# Antibody Mutations Against Cytochrome c Oxidase Assembly Factor 5

How can an antibody cover exposed hydrophobic side chains when charged ones lie all around them? That is the problem at this mostly helical site on cytochrome c oxidase assembly factor 5 from Zoopagomycota.

Target: MPSCDGIRDEYIECLLRSECVFIKRHSVEECVKNKDLATLIPERCHMLRQSLFECKRGLLDMRKRMRGHVDDSSKWSEE

Starting antibody Fv: VH: QITLKESGPTLVKPTQTLTLTCTVSGFSLTFDYVHWIRQPPGKALEWLGVISPDGNPYYNAAFMSRLTITKDNSKNQVVLTMNNMDPVDTATYYCARSSLTLYALDYWGQGTLVTVSS VL: DIQMTQSPSSLSASVGDRVTITCKASQDISNYVAWYQQKPGKAPKLLIYDASKRYTGVPDRFSGSGYGTDFTFTISSLQPEDIATYFCQQDYTGLLTFGQGTKLEIK

The predicted pose of the binder on its target:
Amino acid sequence: MPSCDGIRDEYIECLLRSECVFIKRHSVEECVKNKDLATLIPERCHMLRQSLFECKRGLLDMRKRMRGHVDDSSKWSEE
Amino acid sequence: QITLKESGPTLVKPTQTLTLTCTVSGFSLTFDYVHWIRQPPGKALEWLGVISPDGNPYYNAAFMSRLTITKDNSKNQVVLTMNNMDPVDTATYYCARSSLTLYALDYWGQGTLVTVSS
Amino acid sequence: DIQMTQSPSSLSASVGDRVTITCKASQDISNYVAWYQQKPGKAPKLLIYDASKRYTGVPDRFSGSGYGTDFTFTISSLQPEDIATYFCQQDYTGLLTFGQGTKLEIK
């Protein structure tokens, strides 16, 4: 089964090692949601977040299409 | 202080359309997922759907034909629309958050009871 | 759809007892299971995620285990405030499914 776990684990580790979390002792949630604190997160972590998001979106999209749902095609044709 | 709160009508007549608004605070809709879940009185939780940070909705197949989830990121609002309501749709409706790294619903609204009756 | 079959549907136990609730998935879902506590009139609260990890602030008496299809939630020493309904939930597909719940009562 395709998995996003590798990217998820790498992103979490990147956040935990960041200046925001490791040095300034803020929580991961604070560092991610606060605009000022987000500047203390390496660009690599932001790139990993984007990769994780694309990975999860791919899983959601693939599973929806693979199920063959009976739907209103006018609502779903925009993909 | 992450919060979610459901608002909308508490009584709807059969065949009418239900519109509920989830107002969020303490997180960004461009960052996290917001789900809709309902619970008929005394019964199990039913997942209705989710809207992703990029605005793509995904629905439970059982409700897909009647259900629309949209959001407005700047207003911190997620909107559930459910067409053609029936008395069996009487339930408490919740909105809840999941994050990209936590595969669970860690924050829930208090819920709003919607009664569908003549 | 992935079904989560939860057992028992109701359970009565004494303070101090070890309580075990199980969920069985209709297919292999790795460890993508969460457990929730719901008290009457309240929204569910997350207790366990990734099958076995306690959420922040959750007491040590709550635990979870399992991988694949068979998952277990345990309260090691039941307390009076643990009266609630407990639900499992899968997130293997990103399309969520809940178990039907277990109502826990104190004798």

All structures and effects are computed predictions, and none has been confirmed by experiment. H: and L: mark the antibody's heavy and light chains, target residues have no prefix, and numbering is sequential along each chain. Each step is compared with the parent sequence, the best design so far.

1. What do H:F31D and H:S52L do? Result: They are predicted to be beneficial and enter the parent sequence. H:D31 trades packing on V32 and R49 for a salt bridge to R49, keeping its backbone hydrogen bond. H:L52 packs against F53, R57 and L60, where serine has no stable contact. The pose shifts, bringing H:L100 and H:Y103 to K56. Charge pairing and hydrophobic burial may both contribute.

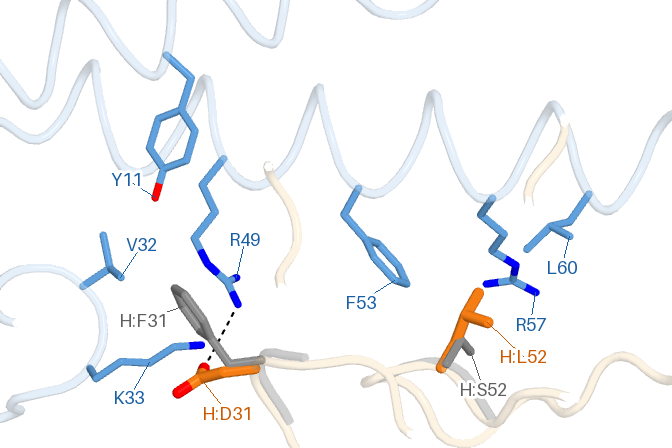
H:F31D and H:S52L near R49, F53 and L60, with old side chains gray, new ones orange and target residues blue. In every panel, a dashed line is a polar contact in that particular model; the text follows the consensus of the predictions, so the two can differ.

2. What follows from L:D50E and L:Y92N? Result: A predicted loss, so the parent sequence stays. Glutamate keeps the salt bridge to R8, and L:N92, like the tyrosine, only grazes the target. These contacts leave the loss unexplained.

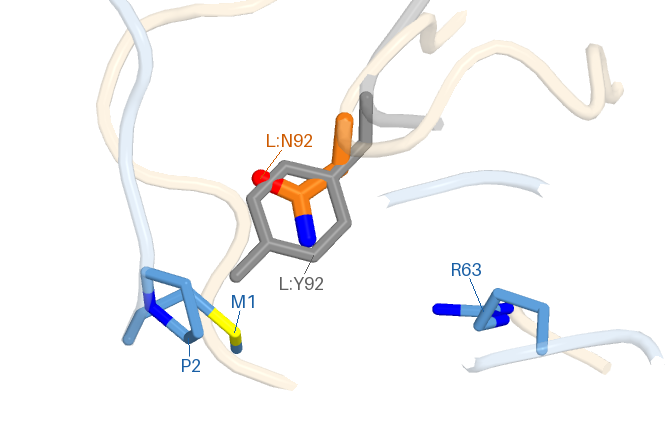
L:Y92N beside M1, P2 and R63.

3. How do H:Y33F, H:P53G and L:G94A fare? Result: They are predicted to be strongly deleterious and are dropped. In the parent sequence, H:P53 rests on F53, while the other two residues make only marginal contact. The variant cannot be placed reliably; replacing rigid proline with glycine may loosen CDR-H2.

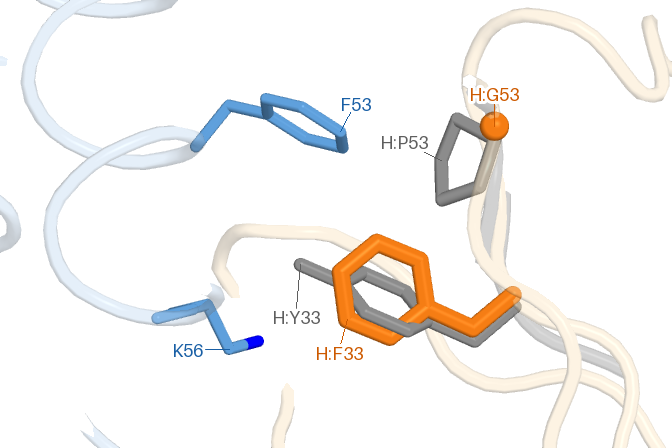
H:Y33F and H:P53G near F53 and K56.

4. What about H:L100Q and H:L102G? Result: A large predicted loss rules them out. H:L100 ordinarily lies against R49, L52 and F53, and H:L102 brushes K56. No dependable pose emerges, perhaps because polar glutamine suits that patch poorly or glycine makes CDR-H3 too flexible.

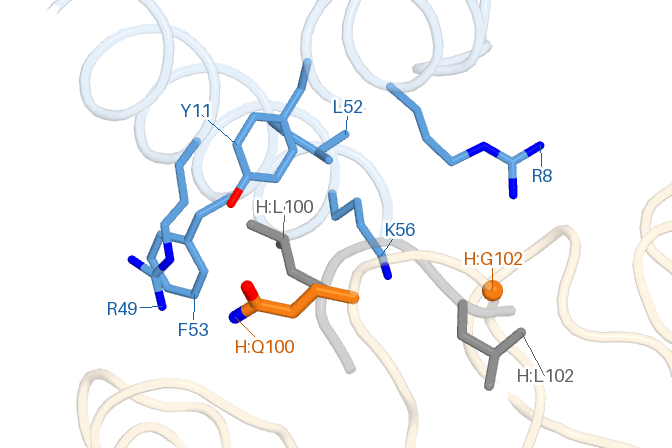
H:L100Q and H:L102G overlaid on the parent pose, near R49, L52, F53 and K56.

5. What is the effect of H:P53W and H:Y58F? Result: The pair is predicted to be strongly deleterious and is discarded. Bulky tryptophan replaces the proline against F53, and phenylalanine lacks the hydroxyl that H:Y58 can offer D61. With the new pose uncertain, either could be responsible.

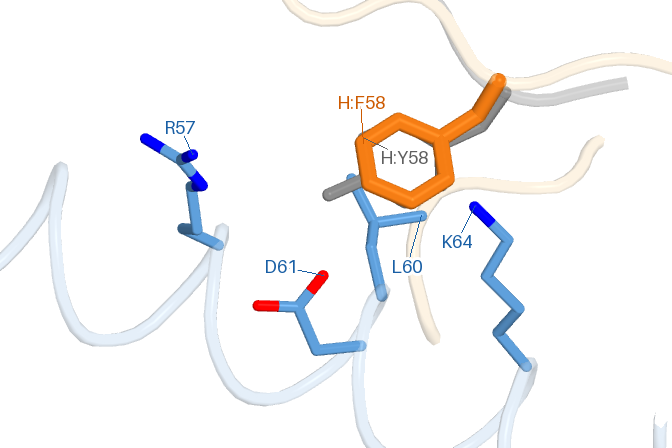
H:Y58F beside L60 and D61.

6. How do H:Y58W and H:Y103P compare? Result: The predicted loss is large, and neither is kept. Tryptophan covers L60, D61 and K64 but loses the hydrogen bond to D61. Proline still touches R8 but leaves K56. H:L100 also loses its bond to K56 and H:T101 its contact with I12, suggesting a distorted loop.

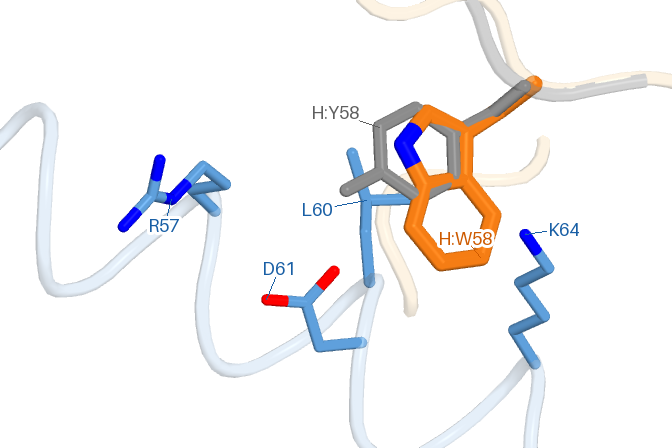
H:Y58W near L60, D61 and K64.

7. What happens with H:L52V and H:Y103L? Result: They are predicted to be deleterious, leaving the parent sequence in place. Valine merely brushes L60, whereas H:L52 spans F53, R57 and L60. H:L103 retains contact with R8 and K56, so valine's shorter reach is the likelier cause.

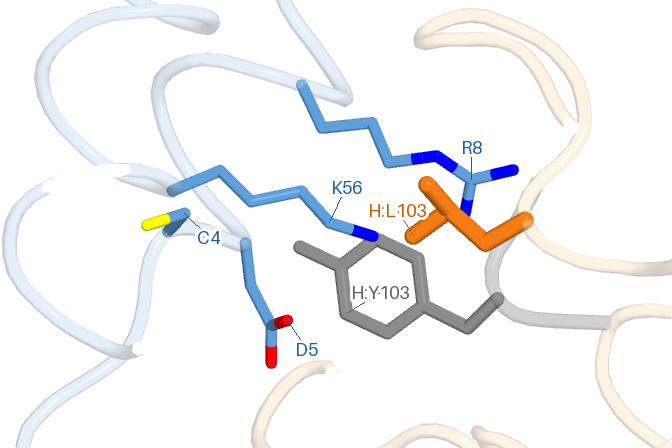
H:Y103L beside R8 and K56.

8. What if H:Y103L comes with H:D31F? Result: This is a large predicted loss and is set aside. Phenylalanine cannot form the salt bridge to R49, and leucine replaces the ring against R8 and K56. No trustworthy pose is available to separate their effects.

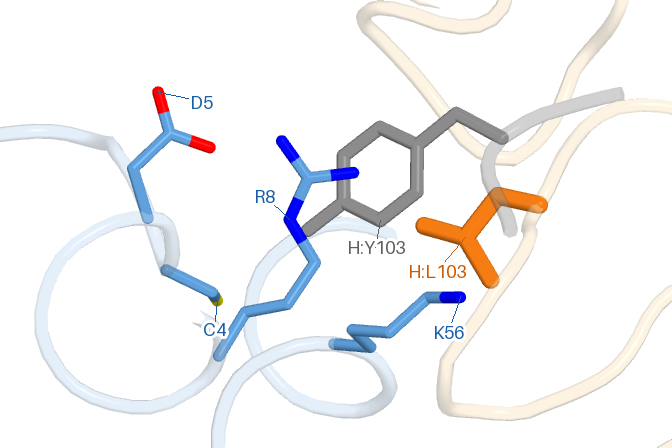
H:Y103L overlaid on the parent pose, near D5, R8 and K56.

9. What do H:D31G, H:L52F and L:T93I do? Result: Together they are predicted to be strongly deleterious, and none is retained. Glycine removes the charge facing R49, phenylalanine may crowd the space by F53 and L60, and isoleucine replaces a polar residue against R63. The modelled complex is too uncertain to say which matters.

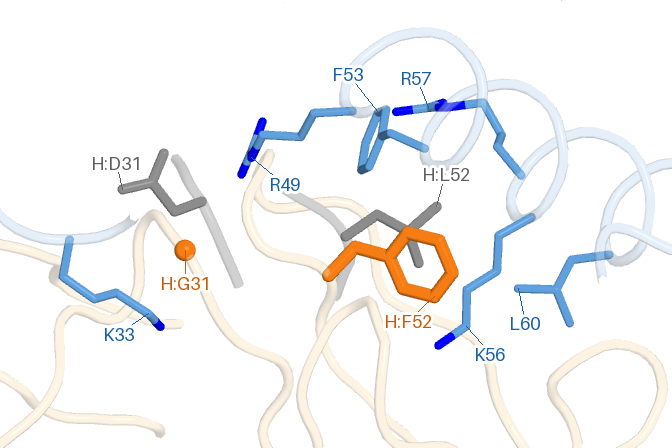
H:L52F and H:D31G near R49, F53, R57 and L60.

10. How do H:Y33K and H:T101S fare? Result: The parent sequence stays, as the predicted loss is large. H:T101 packs against R8, Y11 and I12, and serine lacks its methyl group. Lysine may also bring a repulsive charge near K56. Both explanations are tentative without a reliable pose.

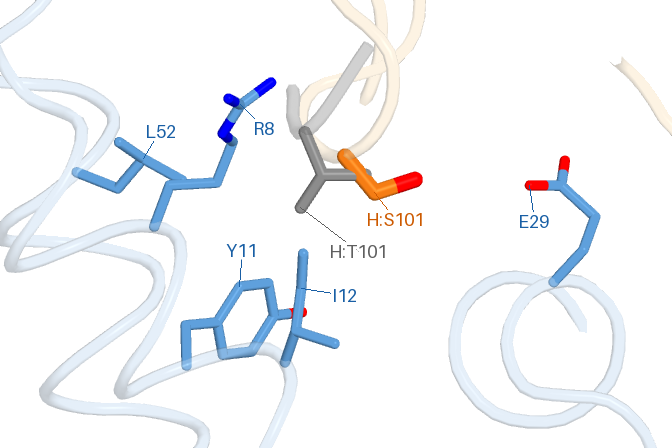
H:T101S overlaid on the parent pose, beside R8, Y11 and I12.

11. What follows from H:Y58N and L:G94F? Result: A large predicted loss, so both are dropped. Asparagine removes the ring lying on L60 and D61, while phenylalanine adds bulk where glycine just reaches L60. The variant finds no convincing placement, possibly through lost packing or crowding.

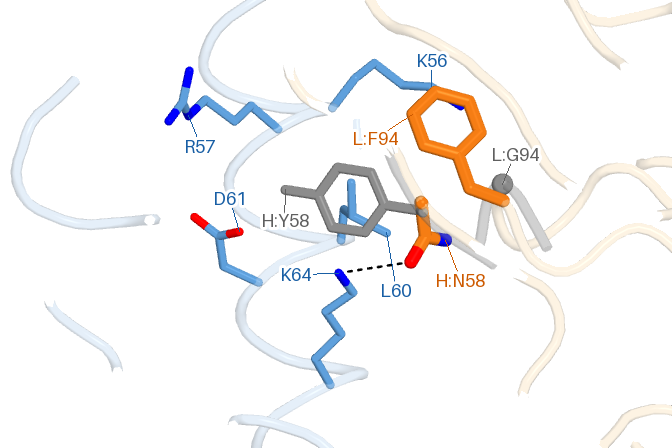
H:Y58N and L:G94F around L60 and D61.

12. What about H:Y33F with H:Y103L? Result: The pair is predicted to be neutral and is not adopted. H:F33 sits more firmly on F53 and K56, while H:L103 keeps only R8. L:D91 gains a salt bridge to K56 as H:D31 loses its bridge to R49, so the changes may offset each other. This tolerance points toward the accompanying mutations in steps 3, 7 and 8.

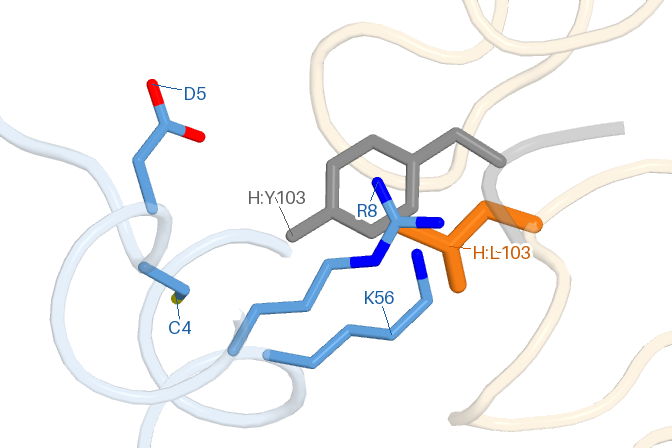
H:Y103L with C4, D5, R8 and K56.

13. What is the effect of H:Y33G and H:L100S? Result: They are predicted to be strongly deleterious and are discarded. Both shrink side chains near F53, and the pose becomes uncertain. As in step 4, losing leucine's packing on R49, L52 and F53 is a plausible cause.

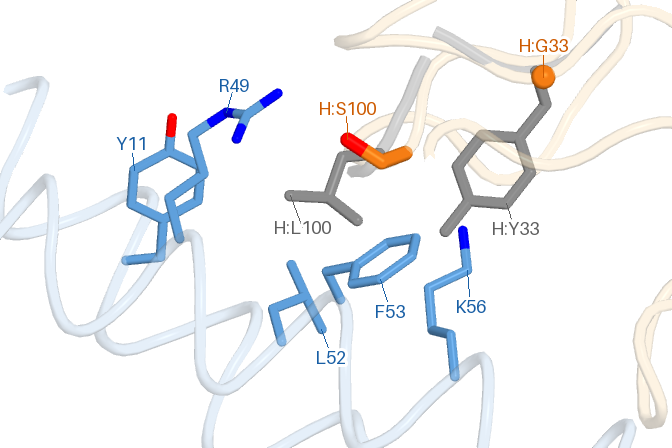
H:L100S and H:Y33G overlaid on the parent pose, near R49, L52 and F53.

14. How do L:Y32K and L:D50N compare? Result: A predicted gain carries both into the parent sequence. Lysine forms a salt bridge with D5, replacing tyrosine's hydrogen bond and packing. Asparagine gives up the bridge to R8 and scarcely reaches it. The new charge pair may outweigh the old, though neither mutation is tested alone.

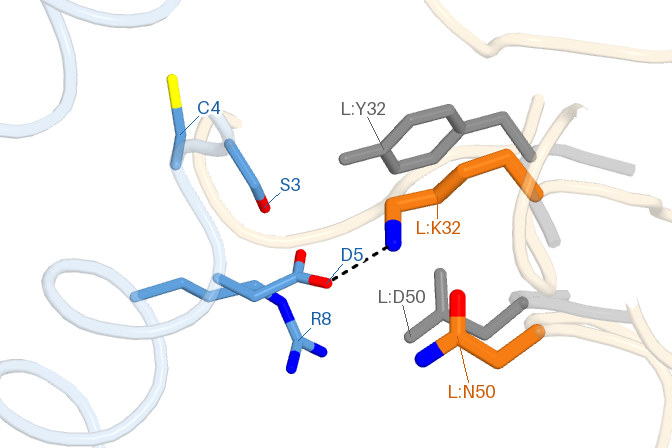
L:Y32K and L:D50N beside D5 and R8.

15. What happens with H:L52Y, H:P53A and H:D54G? Result: The predicted loss is large, and the parent sequence stands. The loop loses its packing around F53 and its salt bridge to R57. The antibody adopts a different pose, against E19, I23 and P42, suggesting that the replaced residues together anchor CDR-H2.

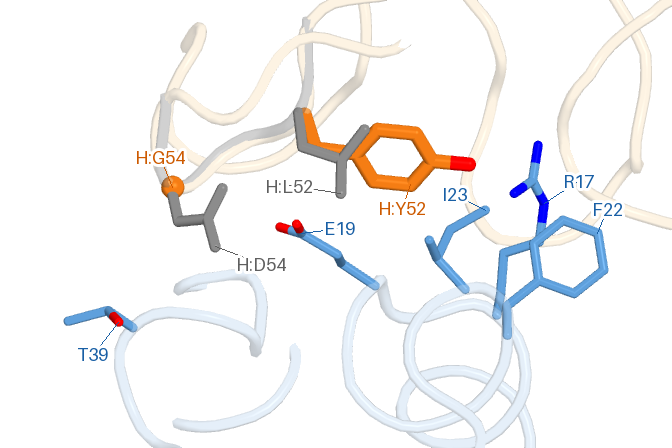
H:L52Y and H:D54G near E19, I23 and T39, with the parent antibody overlaid on the variant's pose.

16. What do H:T101E, L:K32H and L:Y92K do? Result: They are predicted to be beneficial and are kept. H:E101 gives up I12 and the backbone bond to R8, but forms a salt bridge with R49, hydrogen-bonds to Y11 and packs against Y11, V28 and V32. L:K92 leaves M1 to take over the D5 salt bridge, while L:H32 hydrogen-bonds to D5. Elsewhere, H:D32 replaces H:D31 in pairing with R49, and L:D91 pairs with K56. Better charge matching may explain the joint gain.

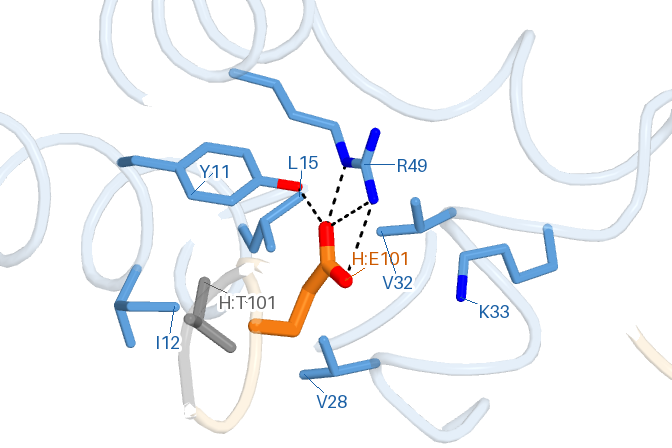
H:T101E among Y11, V28, V32 and R49.

The best design combines steps 1, 14 and 16, for a large predicted gain over the start.

Final sequence: VH: QITLKESGPTLVKPTQTLTLTCTVSGFSLTDDYVHWIRQPPGKALEWLGVILPDGNPYYNAAFMSRLTITKDNSKNQVVLTMNNMDPVDTATYYCARSSLELYALDYWGQGTLVTVSS VL: DIQMTQSPSSLSASVGDRVTITCKASQDISNHVAWYQQKPGKAPKLLIYNASKRYTGVPDRFSGSGYGTDFTFTISSLQPEDIATYFCQQDKTGLLTFGQGTKLEIK

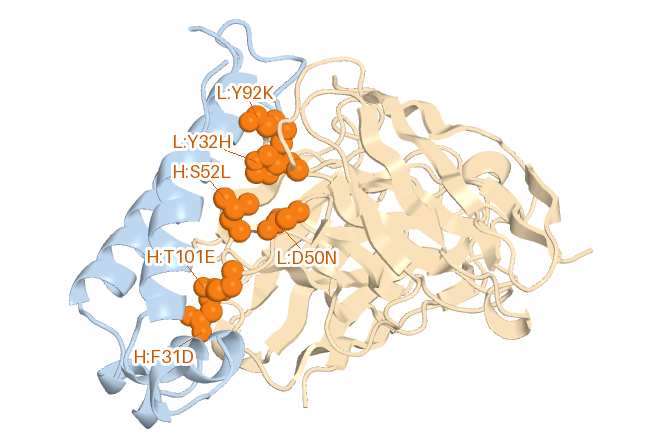
The final complex, with the target pale blue, the antibody pale orange and side chains that differ from the start as orange spheres.

The predictions favor a hydrophobic center on L52, F53 and L60, covered by leucines H:L52 and H:L100, compact H:P53 and aromatic H:Y58, which also hydrogen-bonds to D61. Around it they favor complementary charges: acidic H:D32 and H:E101 toward R49, H:D54 toward R57 and L:D91 toward K56, with a light-chain lysine and hydrogen-bond donors toward D5. H:D31 belongs to the favored set, although its salt bridge appears dispensable.

They disfavor combinations that put polar residues in place of H:L100, shrink or enlarge H:L52, replace H:P53 or H:Y58, or introduce glycine or proline into the heavy-chain contact loops. Because every step changes several residues, each single-position preference remains an inference.